A minibinder against an HPt domain

The binder covered a largely helical surface of an HPt domain-containing protein from Alphaproteobacteria, where nonpolar side chains lay among charged ones. The binder was a 93-residue minibinder with four helices. Structures and effects on binding were all predicted from modelled interfaces, and none was measured.

Target sequence: MGGPASRMLTPEAYRKANAALEEVIPPIDDEVRRLLQELQDALQAKQAGGRDVMWNNAHEIRGLAGTVRKVTLGQAANLICHYLNDTAADFIPDQGVMQTIVVVAHQALREDADTDPMIKVLVQDGARAVLAQRHREGRD

Starting binder: LELFVEFFESLLSDGFTRRALEYFLAILRAIKDKGSPEQRREIYRYVREELASVHDVSDASGEFRAKVAAEKRAALEEIRRFLEENFPEEAAE

Folding the sequences together gives this model.
């Protein structure tokens, strides 16, 4: 199917696509920050329905992360979705594991996060923590 | 270039939300309106080939995974319709 070369756009098509992205990026950044804050608030509230808020907001964040060019943010959001998959509707997630990933997500909001190797290490550590926690909870 | 390809591949993963799809379609519309005939053909072929490579998403289990699968199916259909409606010359080739 399409190899790397067949997937490349011409320089002019790339410039036009990038310009369109830059016109949208600032409003998307604000929405990502709002979604993350709501997610963090739901985590701290420990109430029924909080799982759905956390999952849905993380899902929105991972869908928007590519559009704001924050790859590690998308990875952190994806870990939250993965942790919450296959849980009961009233599930209260482990606070330590979730807070670890939320901290990573906050650091991933920095403009230079995707070039920071320490952020990539933190994402990898979060992935291991999620896998271990799902195992402790009997979900794998 | 690689940025656009990575963005589209992210959309075709688990991150199919309404907002991300709207953003992707805005990019396609900008290329339709402002791109050269060659750029339009290139992006049409690229998106068409990526759509053809998407596997069946109907086998999701669990409530969240079913939601993601349904969103992906709807997004893929909307992208397909957008190509037909906005790239008719390229579709005829």
């Amino acid at each position: 199917m399409g190899g790397p070369a067949s997937r490349m756009l011409t320089p002019e098509a790339y410039r036009k696509a990038n310009a369109a992205l830059e016109e949208v990026i600032p409003p998307i950044d604000d929405e990502v920050r709002r979604l993350l804050q709501e997610l963090q608030d739901a985590l701290q509230a420990k109430q029924a329905g909080g799982r759905d808020v956390m999952w849905n907001n993380a899902h929105e964040i991972r869908g928007l992360a590519g559009t704001v060019r924050k790859v590690t943010l998308g990875q952190a959001a994806n870990l939250i979705c993965h942790y919450l998959n296959d849980t009961a509707a009233d599930f209260i997630p482990d606070q330590g594991v979730m807070q670890t990933i939320v901290v990573v997500a906050h650091q991933a909001l920095r403009e230079d996060a995707d070039t920071d190797p320490m952020i990539k290490v933190l994402v990898q550590d979060g992935a291991r923590a999620v896998l271990a926690q799902r195992h402790r909870e009997g979900r794998d | 270039l690689e940025l656009f390809v990575e963005f589209f591949e992210s959309l075709l993963s688990d991150g199919f939300t309404r907002r991300a799809l709207e953003y992707f379609l805005a990019i396609l519309r900008a290329i339709k309106d402002k791109g050269s005939p060659e750029q339009r053909r290139e992006i049409y072929r690229y998106v068409r080939e990526e759509l053809a490579s998407v596997h069946d998403v109907s086998d999701a289990s669990g409530e969240f995974r079913a939601k993601v699968a349904a969103e992906k199916r709807a997004a893929l259909e909307e992208i397909r319709r957008f190509l037909e409606e906005n790239f008719p010359e390229e579709a005829a080739e």

Each mutant was built on the best design so far and compared with it. Residues belong to the binder unless assigned to the target.

1. Introduced into the binder, L3P/R19Q greatly compromised the predicted affinity. L3, in helix 1, had packed against target R69, while R19, in helix 2, had formed a salt bridge with target E31 and lain against target L64. The mutant could not be placed reliably. Proline can disrupt a helix and glutamine lacks arginine's charge, so either may have contributed.

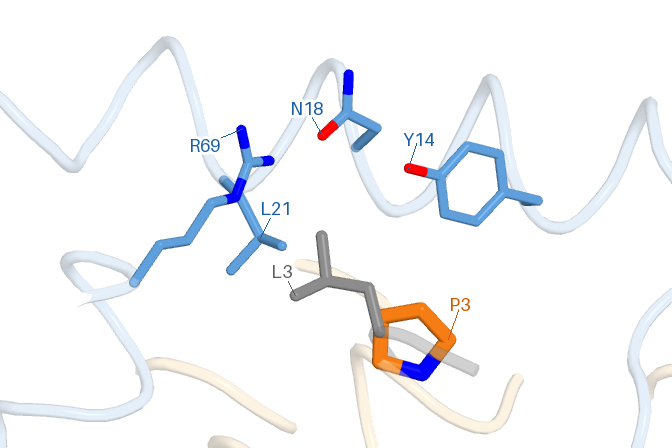
L3P laid onto the earlier pose near target N18, L21 and R69, with the old side chain gray, the new one orange and target residues blue. Here and below, any dashes link polar atoms that lie close in one sampled model; the description keeps to bonds found in a majority of the models.

2. D14G/A20R/I27G was predicted to destabilize the complex severely. Loop residue D14 had grazed target H59 and R62. In helix 2, A20 had lain near target G63 and L64, and I27 against target A17, A20 and L21. No dependable pose emerged; lost nonpolar packing and crowding by arginine were both plausible causes.

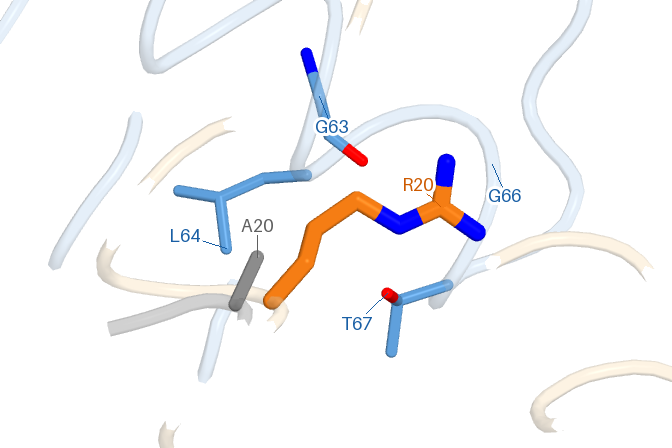
A20R beside target G63, L64, G66 and T67.

3. E42T/E63Y/F64Y had essentially no effect on predicted binding. In helix 3, T42 lost the glutamate's hydrogen bond to the backbone of target T10, and in helix 4, Y63 gave up a salt bridge with target R51. Y64 retained packing against target R51 and W55 and added hydrogen bonds to target R51 and D52. Gains and losses may have cancelled, and the mutant was not kept.

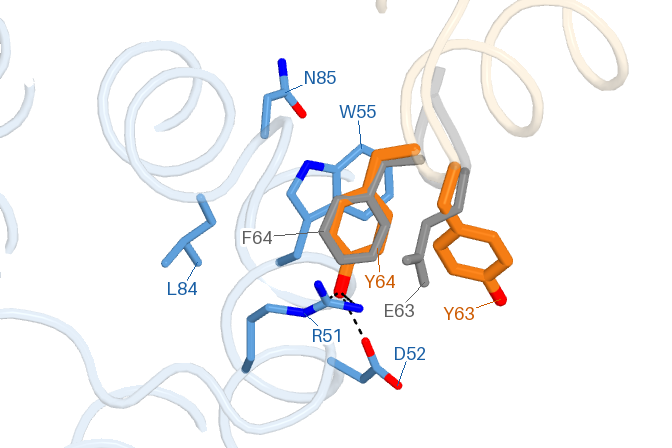
F64Y and E63Y near target R51, D52 and W55.

4. According to the model, Y23Q/Y46Q likely left binding unchanged. Y23, in helix 2, had rested on target V24 and I28, whereas Q23 met target T67 in a shifted pose. Q46, in helix 3, lost the tyrosine's contact with target R7. The contacts did not explain why these losses were tolerated, and the starting design was retained.

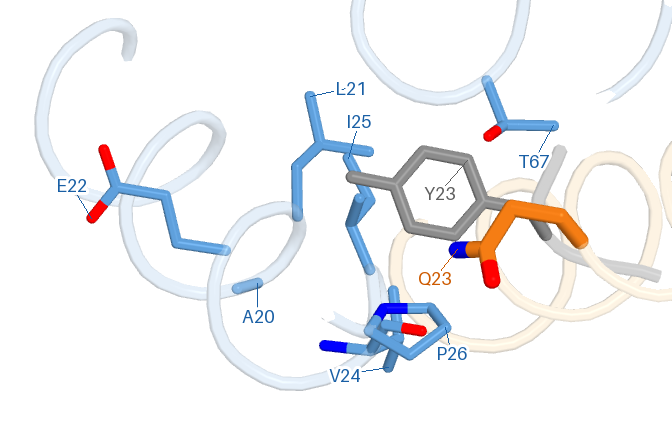
Y23Q with target V24, I25, P26 and T67.

5. With T17Y/Q39V, the binder underperformed the best design so far in the prediction. Loop residue T17 had contacted target H59 and E60, and Q39, in helix 3, target E12 and A13. The new pose was uncertain. Tyrosine may have been too bulky, or valine too short and nonpolar.

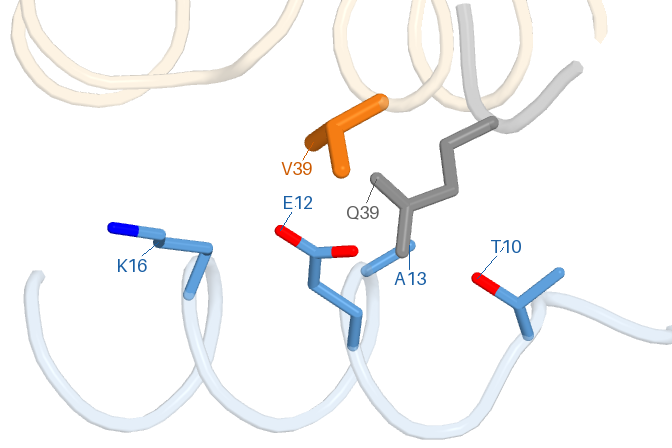
Q39V near target E12, A13 and K16.

6. Introducing F7L/E49P lowered the predicted affinity. F7, in helix 1, had packed against target T67, while E49 had only brushed target M1. No reliable arrangement was found. Leucine offers less surface than phenylalanine, but a proline within helix 3 could equally have been responsible.

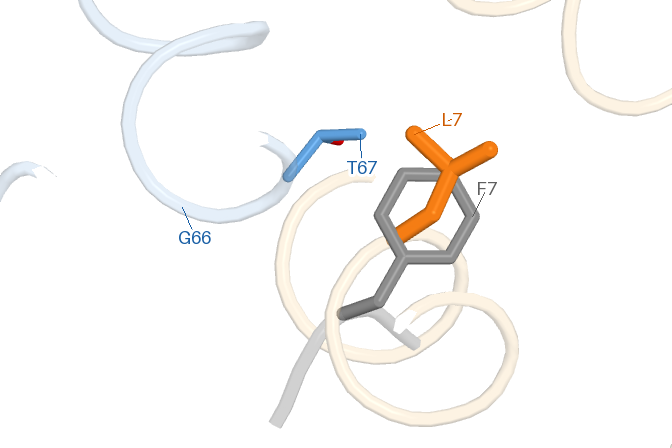
F7L beside target G66 and T67.

7. Q39E/R40K stabilized the modelled complex. E39 formed a salt bridge with target K16, where glutamine had contacted target E12 and A13; neither side chain at 40 held a steady contact. The pose shifted, pairing E6 with target R69 and hydrogen-bonding F16 to target H59 through the backbone, while the E50 salt bridge to target R7 was lost. The benefit may have come from this wider rearrangement. Both substitutions were carried forward.

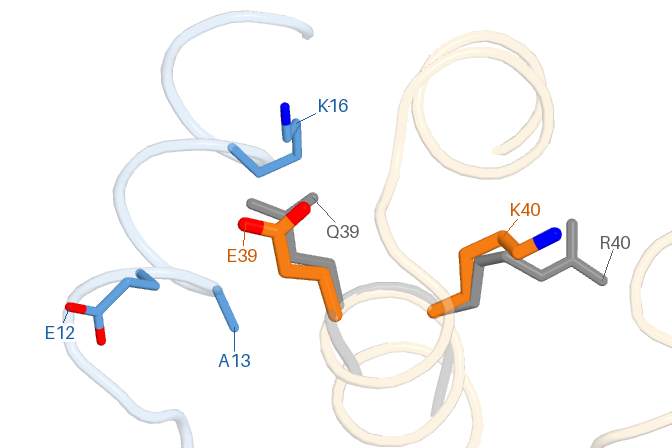
Q39E and R40K, with the old binder laid onto the new pose, near target E12, A13 and K16.

8. E9D/I27L greatly weakened predicted binding. Position 9, in helix 1, had no lasting contact in either form. I27 had nestled against target A20, L21 and V24, but L27 met target A17 instead. As the pose moved, L1 and F4 lost backbone hydrogen bonds to target N18. Leucine's different branching may have fitted poorly, although aspartate could also have weakened helix 1.

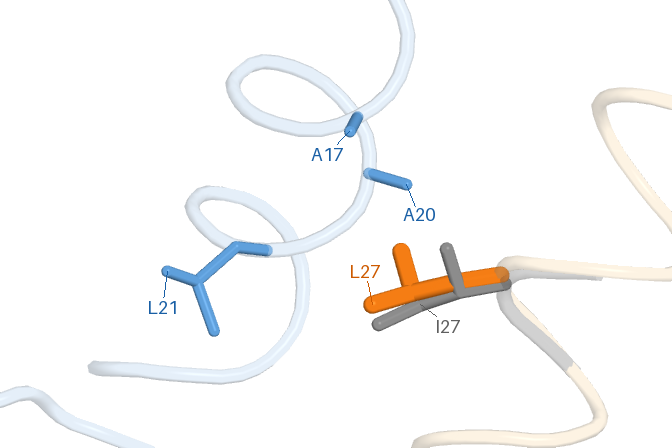
I27L, with the old binder laid onto the new pose, beside target A17, A20 and L21.

9. By the model's account, F7G/I27N/E42L likely diminished binding sharply. G7 lost the ring's packing against target L21, I28 and T67, and polar N27 retained only target L21. L42 could not reproduce the side-chain hydrogen bond to target T10. The pose shifted, and the blame could not be divided among these losses.

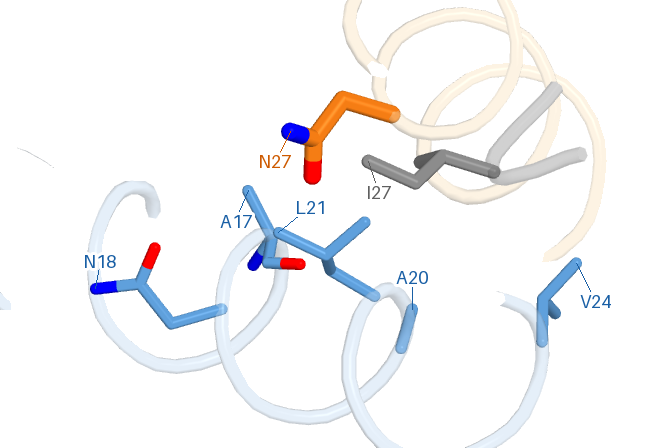
N27 of the I27N substitution among target A20, L21 and V24.

10. The R19Y binder was predicted to fall far below the best design so far. Arginine had lain along target E31, E60 and L64, pairing its charge with target E31. With tyrosine, no trustworthy pose was obtained. This single substitution suggested that the acidic site needed a long, flexible, positive side chain.

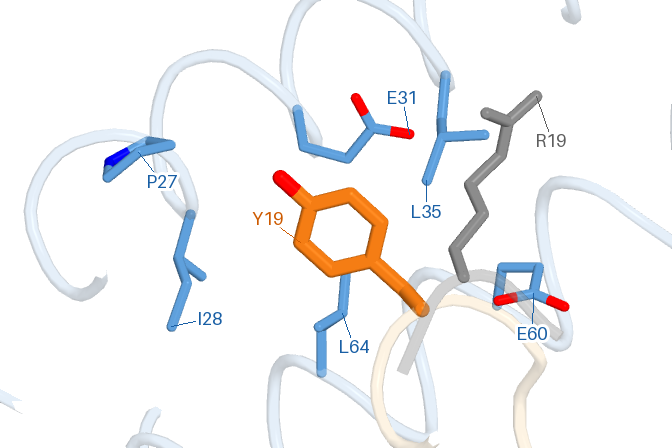
R19Y near target E31, E60 and L64.

11. On its own, F4I severely compromised the predicted affinity. F4, in helix 1, had packed on target A17 and made a backbone hydrogen bond to target N18; isoleucine merely skimmed target Y14 and N18. V5 also lost target Y14, and F7 lost target L21. The ring therefore appeared to seat the whole start of the helix.

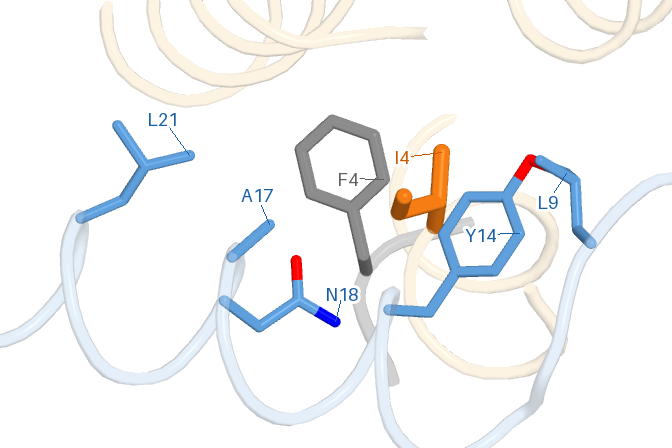
F4I beside target Y14, A17 and N18.

12. L3Y/I27L destabilized the predicted complex. Y3 added target N18 and L21 to the leucine's contact with target R69, but L27 no longer reached target V24. F4 and F16 lost their backbone hydrogen bonds to the target, and E39 approached the like charge of target E12. Both mutants containing L27 thus fared worse, although neither isolated it.

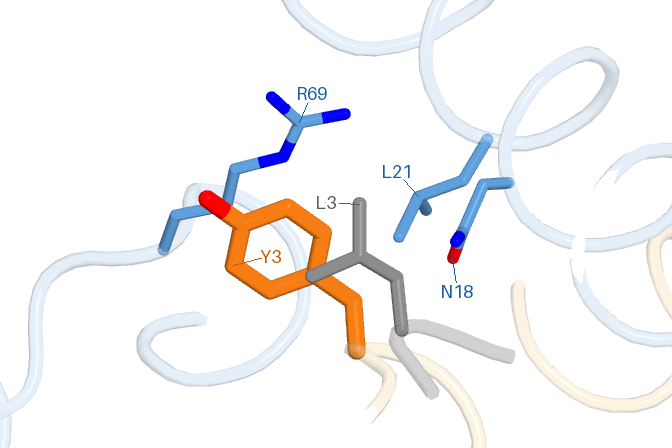
L3Y against target N18, L21 and R69.

13. G15E improved predicted binding. This loop glycine had made only slight contact with target H59 and G63, whereas glutamate packed against target R62. No salt bridge was seen, but added surface and a complementary charge probably helped, even though R19 now lay near the like charge of target R34. E15 was carried forward.

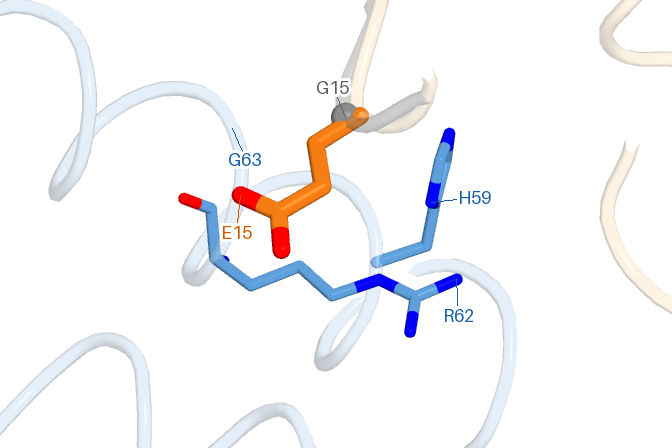
G15E near target H59, R62 and G63.

14. The model indicated that Y23H/I27V likely reduced binding greatly. Y23 had by now covered target V24, P27, I28 and L64, with hydrogen bonds to target E31 and the backbone of target P27. H23 touched only target I25, while V27 kept the isoleucine's partners. This pointed toward position 23, but glutamine had been tolerated there in mutant 4, before the pose changed, and the smaller valine may also have mattered.

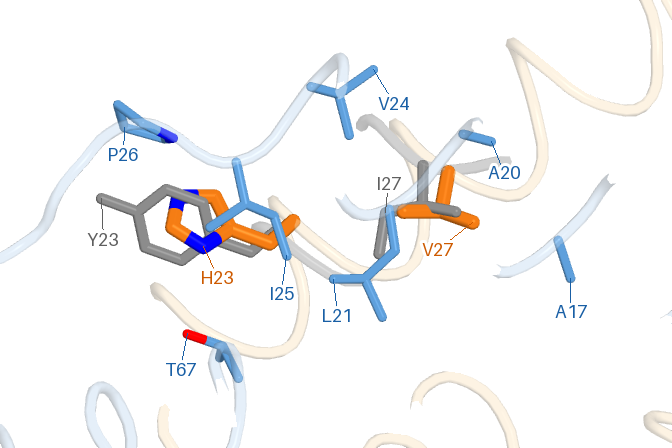
Y23H and I27V near target A20, L21, V24 and I25.

15. With K34Q/E39Q/E93A, the binder outperformed the best design so far in the prediction. Q34, in helix 2, gave up a salt bridge with target E23 but still hydrogen-bonded to target K16. Restored Q39 packed against that lysine without a salt bridge, and terminal position 93 remained out of steady contact. L3 and D14 gained backbone hydrogen bonds to target N18 and R62, respectively. Removing a positive charge beside target K16 may have helped, and the E39 bridge seemed dispensable in this setting. All three were carried forward.

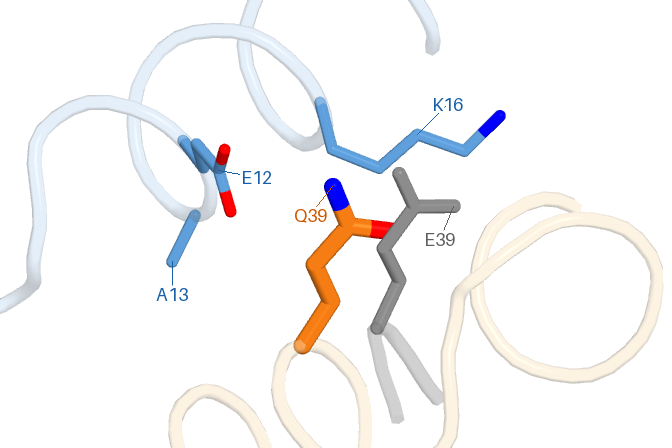
E39Q near target E12, A13 and K16.

16. Adding R45Q/E63W sharply reduced the predicted affinity. R45, in helix 3, had hydrogen-bonded to the backbone of target S6 and M8, and E63 had paired with target R51. Neither replacement held a contact, and R65 lost its salt bridge with target D86. Since mutant 3 had tolerated losing the E63 bridge, the loss of R45 or the bulk of tryptophan seemed likelier causes.

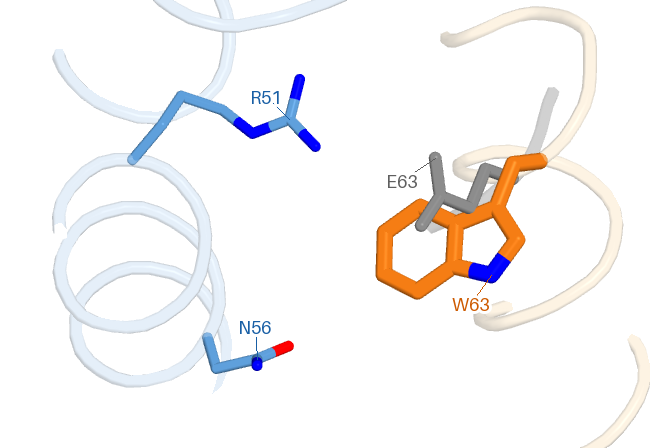
E63W near target R51 and N56.

17. A20K was predicted to destabilize the complex markedly. Alanine had only grazed target T67, while lysine packed on target G63 and hydrogen-bonded to its backbone. However, E6, S10 and D14 lost contacts with target R69, G66 and R62, respectively. The long side chain probably displaced its neighbours, consistent with the poor showing of the arginine-containing mutant 2.

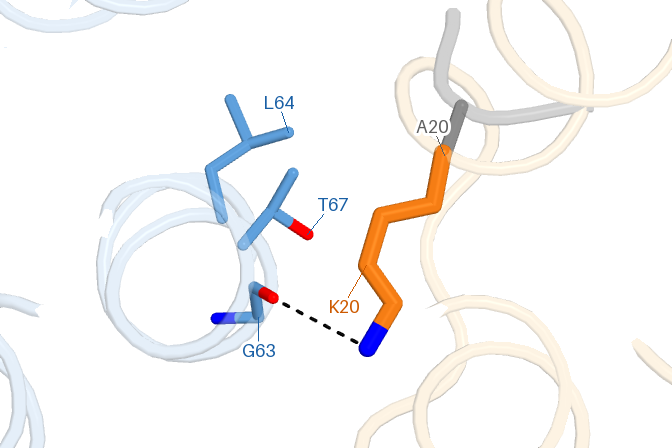
A20K beside target G63, L64 and T67.

The best design overall was mutant 15, which differed from the start by G15E/K34Q/R40K/E93A, position 39 having returned to glutamine. It was predicted to bind far better than the start, with a confidently modelled interface.

Final binder: LELFVEFFESLLSDEFTRRALEYFLAILRAIKDQGSPEQKREIYRYVREELASVHDVSDASGEFRAKVAAEKRAALEEIRRFLEENFPEEAAA

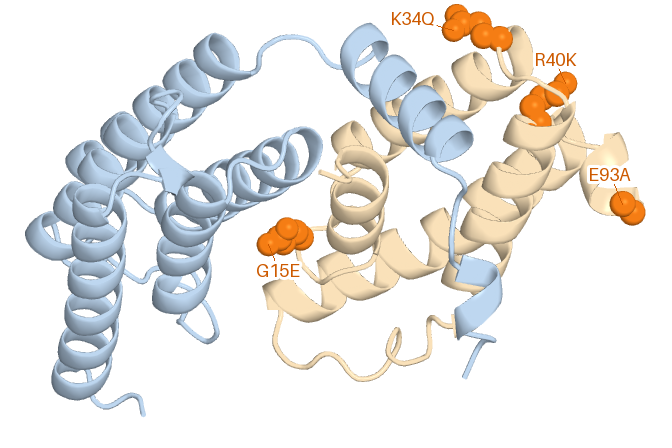
The final complex, with the target pale blue, the binder pale orange and side chains that differ from the start as orange spheres.

The predictions favored a nonpolar centre of F4, F7 and I27 against target A17, A20, L21, V24, I25 and T67. Single substitutions gave the firmest guidance: an aromatic ring at 4, arginine at 19 for target E31, a small residue at 20, and glutamate rather than glycine at 15 beside target R62. Support for F7, Y23 and I27 came only from combined substitutions.

Around this centre, the favored design set neutral glutamines at 34 and 39 against target K16, E42 and R45 against the backbone of target S6, M8 and T10, and F64 against target W55. Salt bridges joined E6, E50, E63 and R65 to target R69, R7, R51 and D86, respectively. The predictions argued against long basic side chains at 20, isoleucine at 4 and tyrosine at 19, and more tentatively against helical prolines, any replacement of I27, and new contacts gained at the expense of neighbouring ones.